The target is a DUF433 domain-containing protein from the Telluria group.

Target sequence: MIQMAPDILGGMPVFKGTLVPVKRLFDYLLSGKTTARFVNDYPLVSRATAANVLQNDATLFYEDISNALEPMTHV

Starting minibinder: SKNKKKKKEILEEFVKMLENKIKNSSPDDLSDEARSIFTQVIKILEEILGTDDPKILKKLRKRFRDLLKGASVEIMAILGFILNEAKAKAQ

This is the structural model for those sequences.
């Protein structure tokens, strides 16, 4: 779904097979625009791909923040 | 320990990035929903970072989880994108 390569926008994450930065989707959502608006403006990115990226990042956030907030298990 | 210090640094950077989004975004670049959730996340995380009391931390972690239950998948995904940037920047 996502590609990062040093020769593509300096290694910035893009949607695979495109030059569309993943950050652009998040800028849209931050401003209150929708994924429907985003895929209309960037038709090389499918609605399904955008939705999958959002679901993956939401899941990863919950996991990463939960791990960051829990005390370390140790001995 | 090293893991506790690293987690603290990541959370501090994450809070800093959220504060910058609120401070530096024009009204058209940050929705009311995002601004509200970011403000509440910042407040709770700053309280967590400011205490070592296990009883207080347990309450604050519950408040944080309850806040996130009310967040849209879009906001959760944005927070994940920003946290990932904070992890890269902290170390």
């Amino acid at each position: 779904m996502i590609q990062m390569a040093p020769d593509i926008l300096g290694g910035m994450p893009v949607f695979k097979g495109t030059l569309v930065p993943v950050k652009r989707l998040f800028d849209y959502l931050l401003s209150g625009k929708t994924t429907a608006r985003f895929v209309n403006d960037y038709p090389l990115v499918s609605r399904a791909t955008a939705a999958n990226v959002l679901q993956n990042d939401a899941t990863l956030f919950y996991e990463d923040i939960s791990n960051a907030l829990e005390p370390m298990t140790h001995v | 320990s090293k893991n506790k210090k690293k987690k603290k640094e990541i959370l501090e950077e994450f809070v800093k990035m959220l504060e910058n989004k609120i401070k530096n975004s024009s009204p058209d670049d940050l929705s009311d929903e995002a601004r509200s959730i970011f403000t509440q996340v910042i407040k709770i995380l700053e309280e967590i970072l400011g205490t070592d009391d296990p009883k207080i931390l347990k309450k604050l972690r519950k408040r944080f989880r309850d806040l996130l239950k009310g967040a849209s998948v879009e906001i959760m995904a944005i927070l994940g994108f920003i946290l990932n940037e904070a992890k890269a920047k902290a170390q």

All the structures and changes in binding that follow are computed, not measured.

We begin with two mutations in the binder's fourth helix, I78W and L79Y. In the parent sequence, I78 rests against the target's L29 and L30, and L79 against its F61. For this mutant, the predicted strength of binding shrinks dramatically. No reliable bound arrangement emerges, so we have no new contacts to inspect. Two bulkier neighbors may crowd the interface, though we cannot say which matters more.

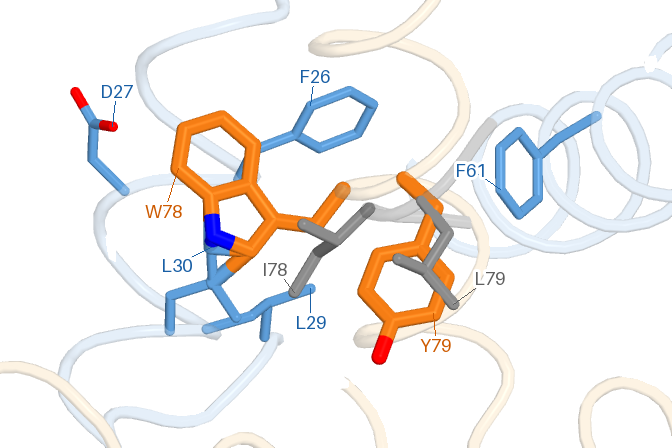
I78W and L79Y beside target F26, L29, L30 and F61, with old side chains in gray, new ones in orange and target residues in blue. Dashes in these pictures mark polar contacts in a single prediction; a bond that most other predictions lack is treated as absent in the text.

Now take L45F and L68Q. L45, in helix 2, only grazes target L69, while L68, in helix 3, lies against target F61. Relative to the parent sequence, the pair is predicted to disfavor complex formation. F45 reaches target I65, and Q68 trades F61 for the target's Y62. A polar amide may be a poor partner for F61, or the added ring may disturb the packing around it.

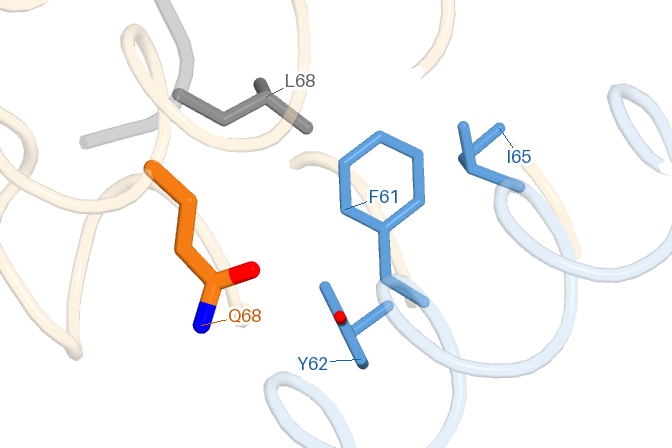
L68Q with target F61, Y62 and I65.

The next mutant combines L30H and F81Y. The binder's L30 sits in a loop, brushing the target's L30 and S31, and F81, in helix 4, meets target K23 and F26. This mutant should bind about as well as the parent sequence, according to the prediction. H30 hydrogen-bonds to the backbone of target L30, and Y81 keeps both of the old partners. So a new hydrogen bond need not bring a net gain.

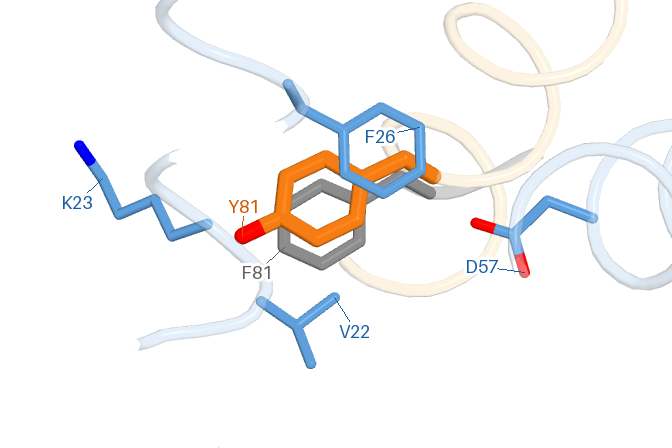
F81Y with target V22, K23, F26 and D57.

What about L79M, at the leucine that touches target F61? If we apply it, predicted binding stays flat. Methionine contacts the same ring, and one flexible hydrophobic side chain apparently stands in for another.

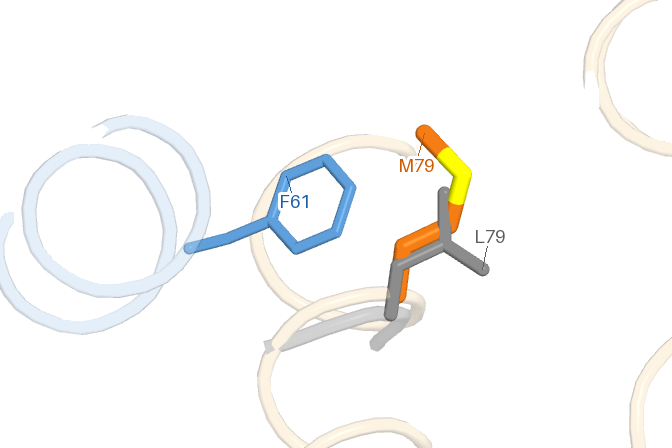
L79M with target F61.

Next come F64M and M76E. F64, in helix 3, covers target I65 and L69, and M76, in helix 4, spans target A58, F61 and Y62. Together, the mutations make the design a far worse binder in the prediction. M64 retains only L69, and E76 only A58. The likely cost is thinner hydrophobic packing along with a charge beside nonpolar groups, but the two effects are entangled.

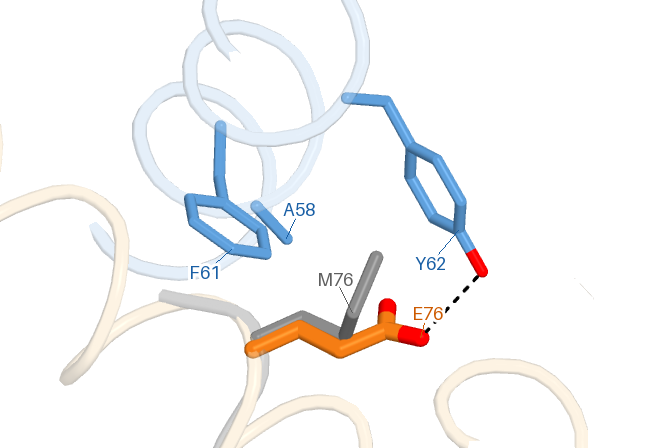
M76E with target A58, F61 and Y62.

D28Q changes a binder loop residue that scarcely reaches target S31. With the parent sequence as the reference, it keeps predicted affinity at baseline. Glutamine is just as remote, so the charge here probably matters little.

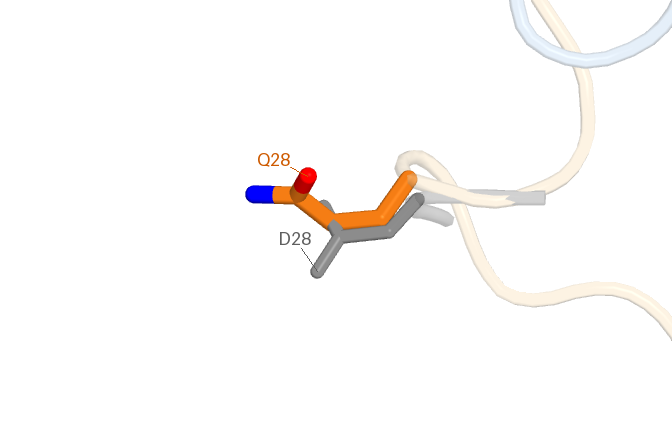
D28Q, with no target residue near enough to be drawn.

Back in helix 4, we try A77D. The alanine's methyl group nestles against target F26 and L54. For this mutant, the computed strength of binding falls steeply, and the complex has no dependable pose. Presumably a small hydrophobic niche cannot accommodate a larger, charged group that would have to shed its water.

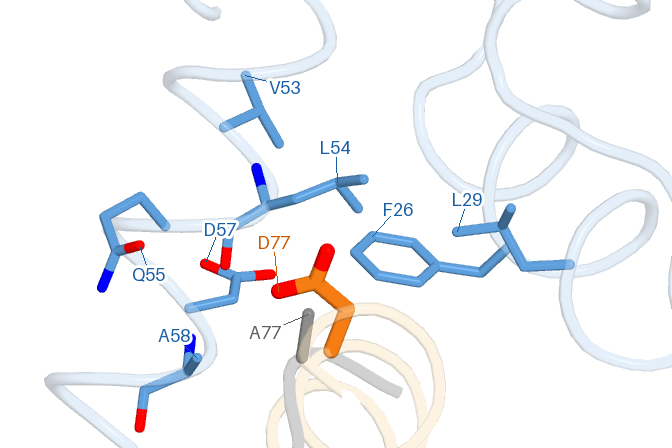
A77D laid onto the parent sequence's pose, with target F26, L29, L54, D57 and A58.

Further along that helix is L83Q, where the leucine touches target F61, D64 and I65. Relative to the parent sequence, it seems to leave predicted complex formation unaffected. Q83 keeps only F61, and the contacts alone don't explain why the losses cost so little.

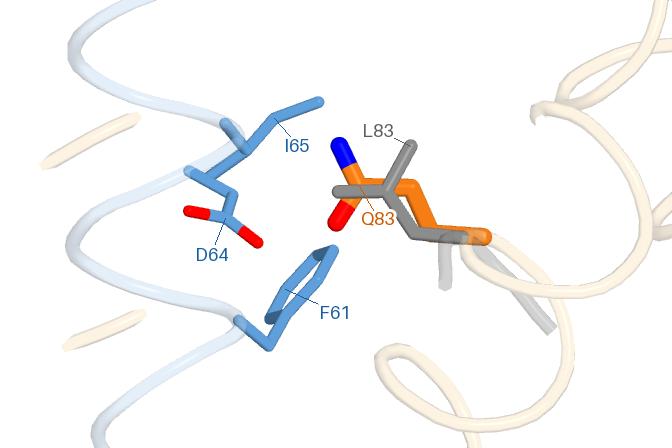
L83Q with target F61, D64 and I65.

Now consider R65Q with F81Q. R65, in helix 3, has only a glancing contact with target Y62, and F81 lies against target K23 and F26. This mutant is expected to bind more tightly than the parent sequence, and it becomes the new parent. Q65 remains marginal, while Q81 gives up K23, keeps F26 and hydrogen-bonds to target D57. An amide may suit this half-polar spot better than either phenylalanine or tyrosine. Still, removing the arginine could contribute, and neither mutation is tested alone.

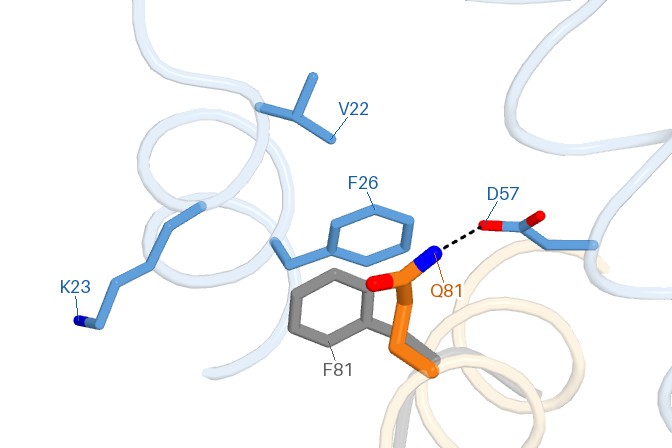
F81Q with target V22, K23, F26 and D57.

We move to helix 1 for L11M, replacing a leucine that sits on target A68 and L69. If we make this change, modelled binding stays level. M11 holds A68 and exchanges L69 for target I65, which looks like an even trade within one hydrophobic patch.

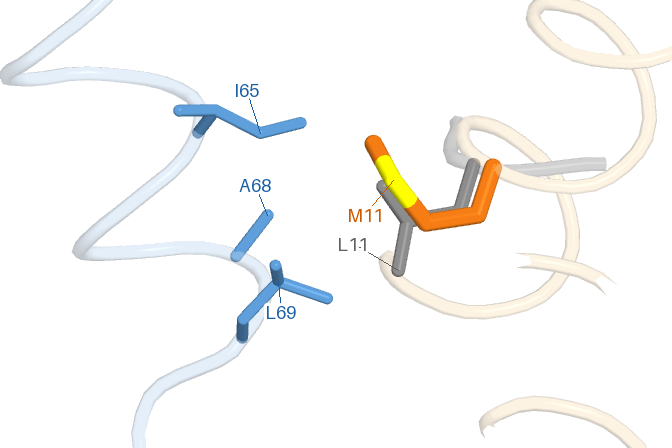
L11M with target I65, A68 and L69.

L11I revisits that leucine, this time alongside M76N, at the methionine spanning target A58, F61 and Y62. The prediction is that the pair makes the design bind no differently. I11 keeps both partners. N76 keeps A58 and F61, while the binder's Q65 picks up Y62. Position 76 can evidently accept a neutral polar residue, so the earlier trouble may have come from glutamate's charge, from F64M, or from both.

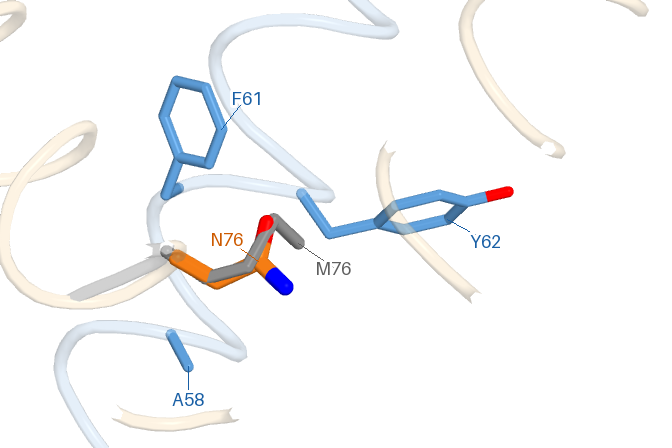
M76N with target A58, F61 and Y62.

Then we have L79P and K87S, both in helix 4. L79 contacts target F61, and K87 forms a salt bridge with target D64. Against the parent sequence, these mutations sharply lower predicted affinity, and no trustworthy complex is found. Proline lacks the backbone NH that a helix needs, so it may distort this central helix. Serine also cannot make the salt bridge, and we cannot apportion the damage.

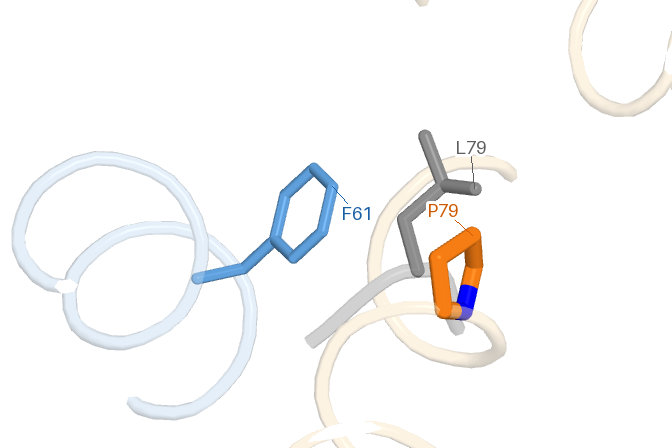
L79P with target F61.

I48H and R61Y both concern target L69. I48 leans on it from helix 2, while R61, in helix 3, hydrogen-bonds to its backbone and touches both it and target P71. For this mutant, the predicted strength of binding persists. H48 still meets L69, and Y61 spreads across target S66, L69, E70 and P71. The broad ring may make up for the missing hydrogen bond.

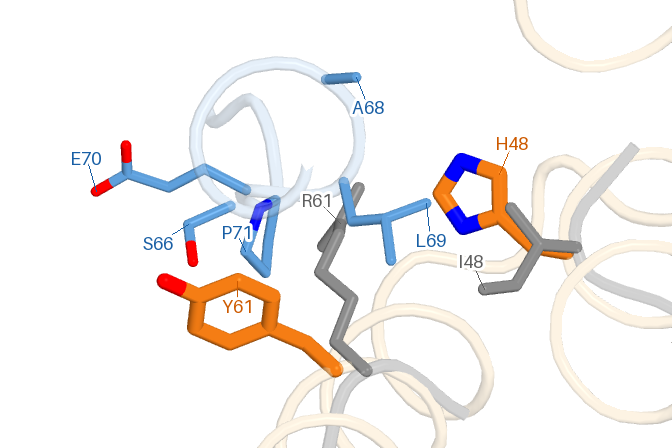
R61Y and I48H with target S66, A68, L69, E70 and P71.

Next we pair L68V with G80R. L68 rests on target F61, which G80, in helix 4, only just reaches. Relative to the parent sequence, this combination appears to disfavor the modelled complex. Yet V68 keeps F61, and R80 contacts target D57, L60, F61 and D64, forming salt bridges with both aspartates. The contacts don't account for the decline. Perhaps arginine is costly to fit where glycine was, or the shorter valine packs less well.

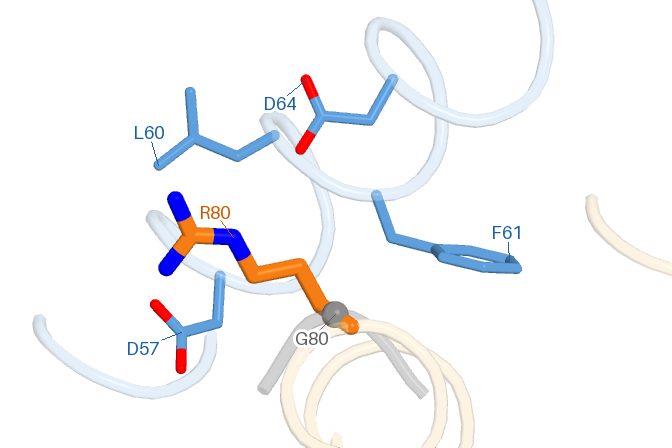
G80R with target D57, L60, F61 and D64.

F64E changes only the ring that covers target I65 and L69. By the prediction, this mutant should bind less tightly than the parent sequence. E64 keeps L69 but loses I65, just as methionine did here. That suggests the aromatic ring is useful for covering both residues, and a carboxylate is an awkward neighbor for either.

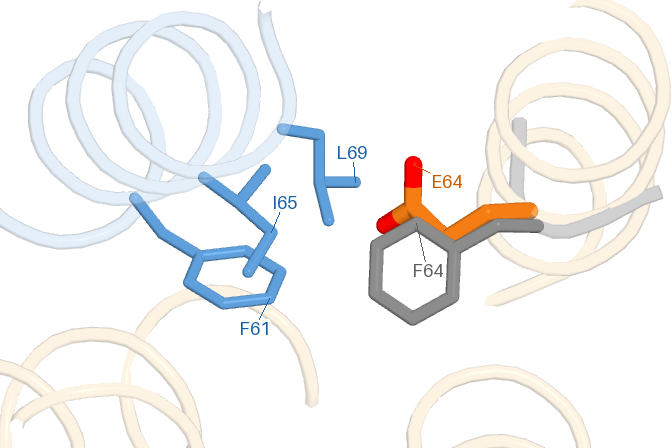
F64E with target F61, I65 and L69.

Now for F38V with R61Q. F38, in helix 2, meets target L30, and R61 holds target L69 and P71. If we apply both, predicted binding goes down. V38 has no lasting contact with the target, and Q61 touches target L69 and T73 without the backbone hydrogen bond. Tyrosine did without that bond too, so lost packing at either position is a likelier explanation.

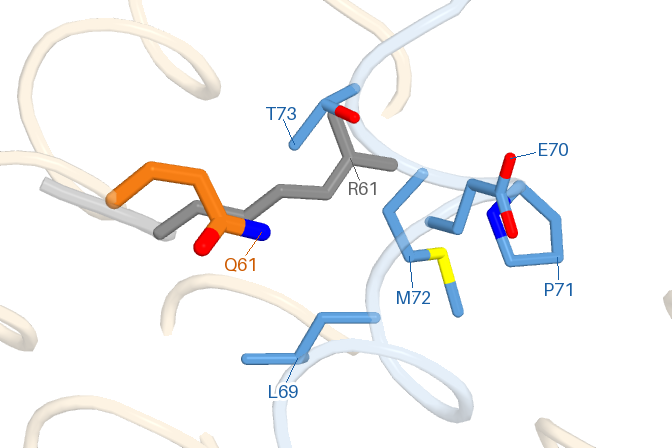
R61Q with target L69, E70, P71, M72 and T73.

We return to the leucine facing target F61 with L79F. This mutation makes the design a better binder in the prediction, and we carry it forward as the parent sequence. F79 has the same partner, but ring against ring plausibly gives a fuller fit than leucine or methionine does. It also suggests that the first mutant suffered from W78 or the tyrosine's hydroxyl, rather than simply from a ring at 79.

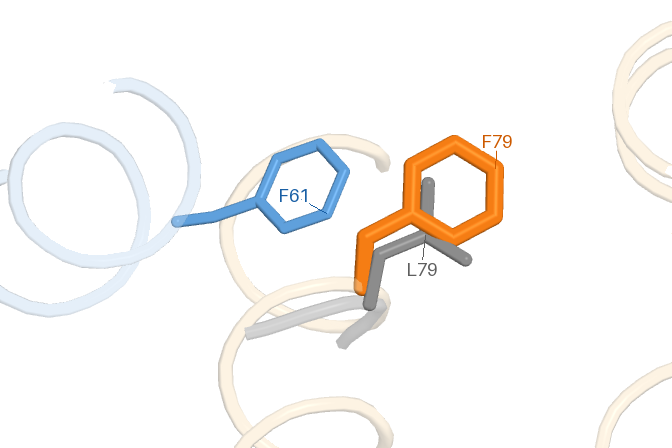
L79F with target F61.

K7V and I48V each shorten a side chain. K7, in helix 1, hydrogen-bonds to the backbone of target N67 and touches N67 and A68, while I48 contacts target L69. With the parent sequence as the baseline, the pair lowers predicted affinity. V7 keeps A68 but cannot make the hydrogen bond, V48 leaves L69, and both now meet target M72. The binder's L11 also loses both its partners, so this end of the interface seems to shift into a poorer arrangement.

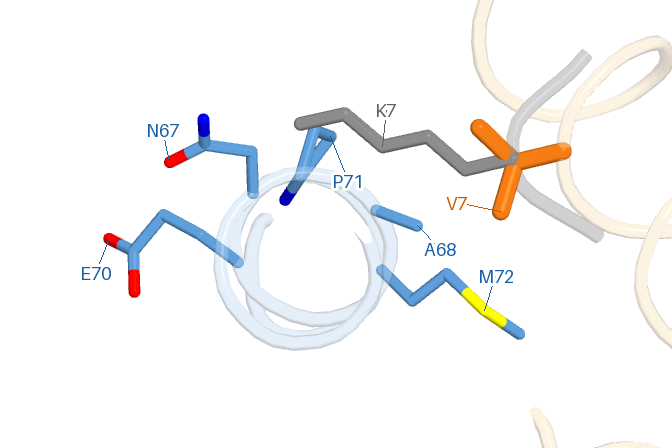
K7V with target N67, A68, E70, P71 and M72.

Also in helix 1 is F14Q, replacing a ring that lies against target F61. For this mutant, the expected strength of binding shrinks drastically. Q14 merely skims target D64, and the binder's L11, R61 and M76 each lose a partner. F14 probably both covers F61 and braces the surrounding helices, which glutamine cannot do.

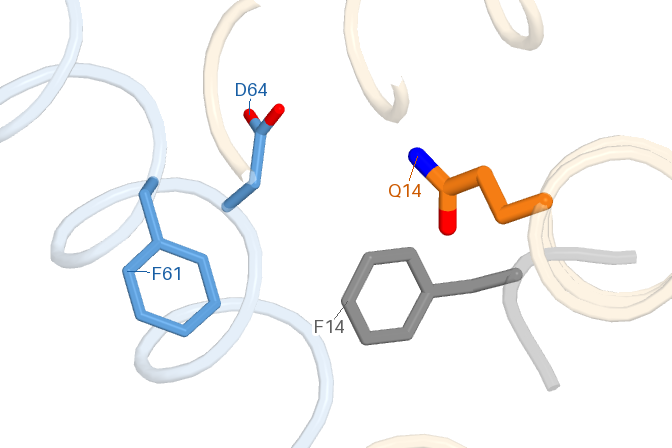
F14Q with target F61 and D64.

The best design overall carries R65Q, F81Q and L79F. It is predicted to bind far better than the starting minibinder, with a confidently modelled interface.

Its sequence is: SKNKKKKKEILEEFVKMLENKIKNSSPDDLSDEARSIFTQVIKILEEILGTDDPKILKKLRKRFQDLLKGASVEIMAIFGQILNEAKAKAQ

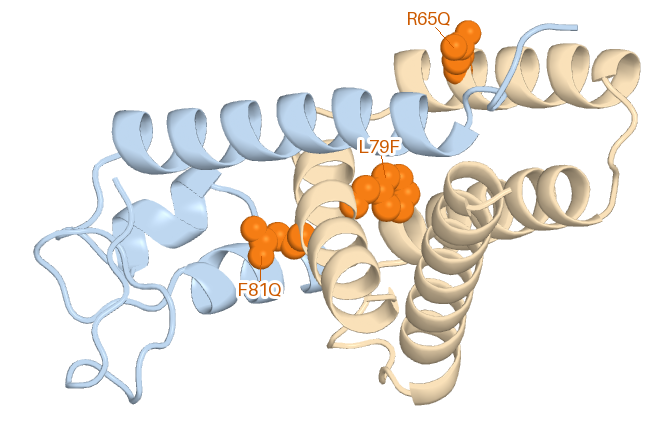
The whole final complex, with the target in pale blue, the binder in pale orange and the side chains that differ from the start as orange spheres.

So what does this target want? The predictions favor hydrophobic cover for its F61, I65 and L69, especially from phenylalanines at binder positions 14, 64 and 79. Against its F26 and L54, they favor a small nonpolar residue at 77, as in the original alanine. A glutamine at 81 that reaches target D57 also looks useful, though it arrives together with Q65.

The predictions also support keeping the binder's I78 and F38 against target L30, L68 against F61, K7 at N67 and K87 at D64, although the evidence for each comes only from paired mutations. Positions 11, 28, 30 and 83 tolerate the changes tried, as do 76 with asparagine, 48 with histidine and 61 with tyrosine. What the predictions discourage is acidic residues against the hydrophobic face, trading away the rings at 14 and 64, and probably proline or excess bulk in the middle of helix 4. Extra contacts, even salt bridges, do not by themselves promise tighter predicted binding.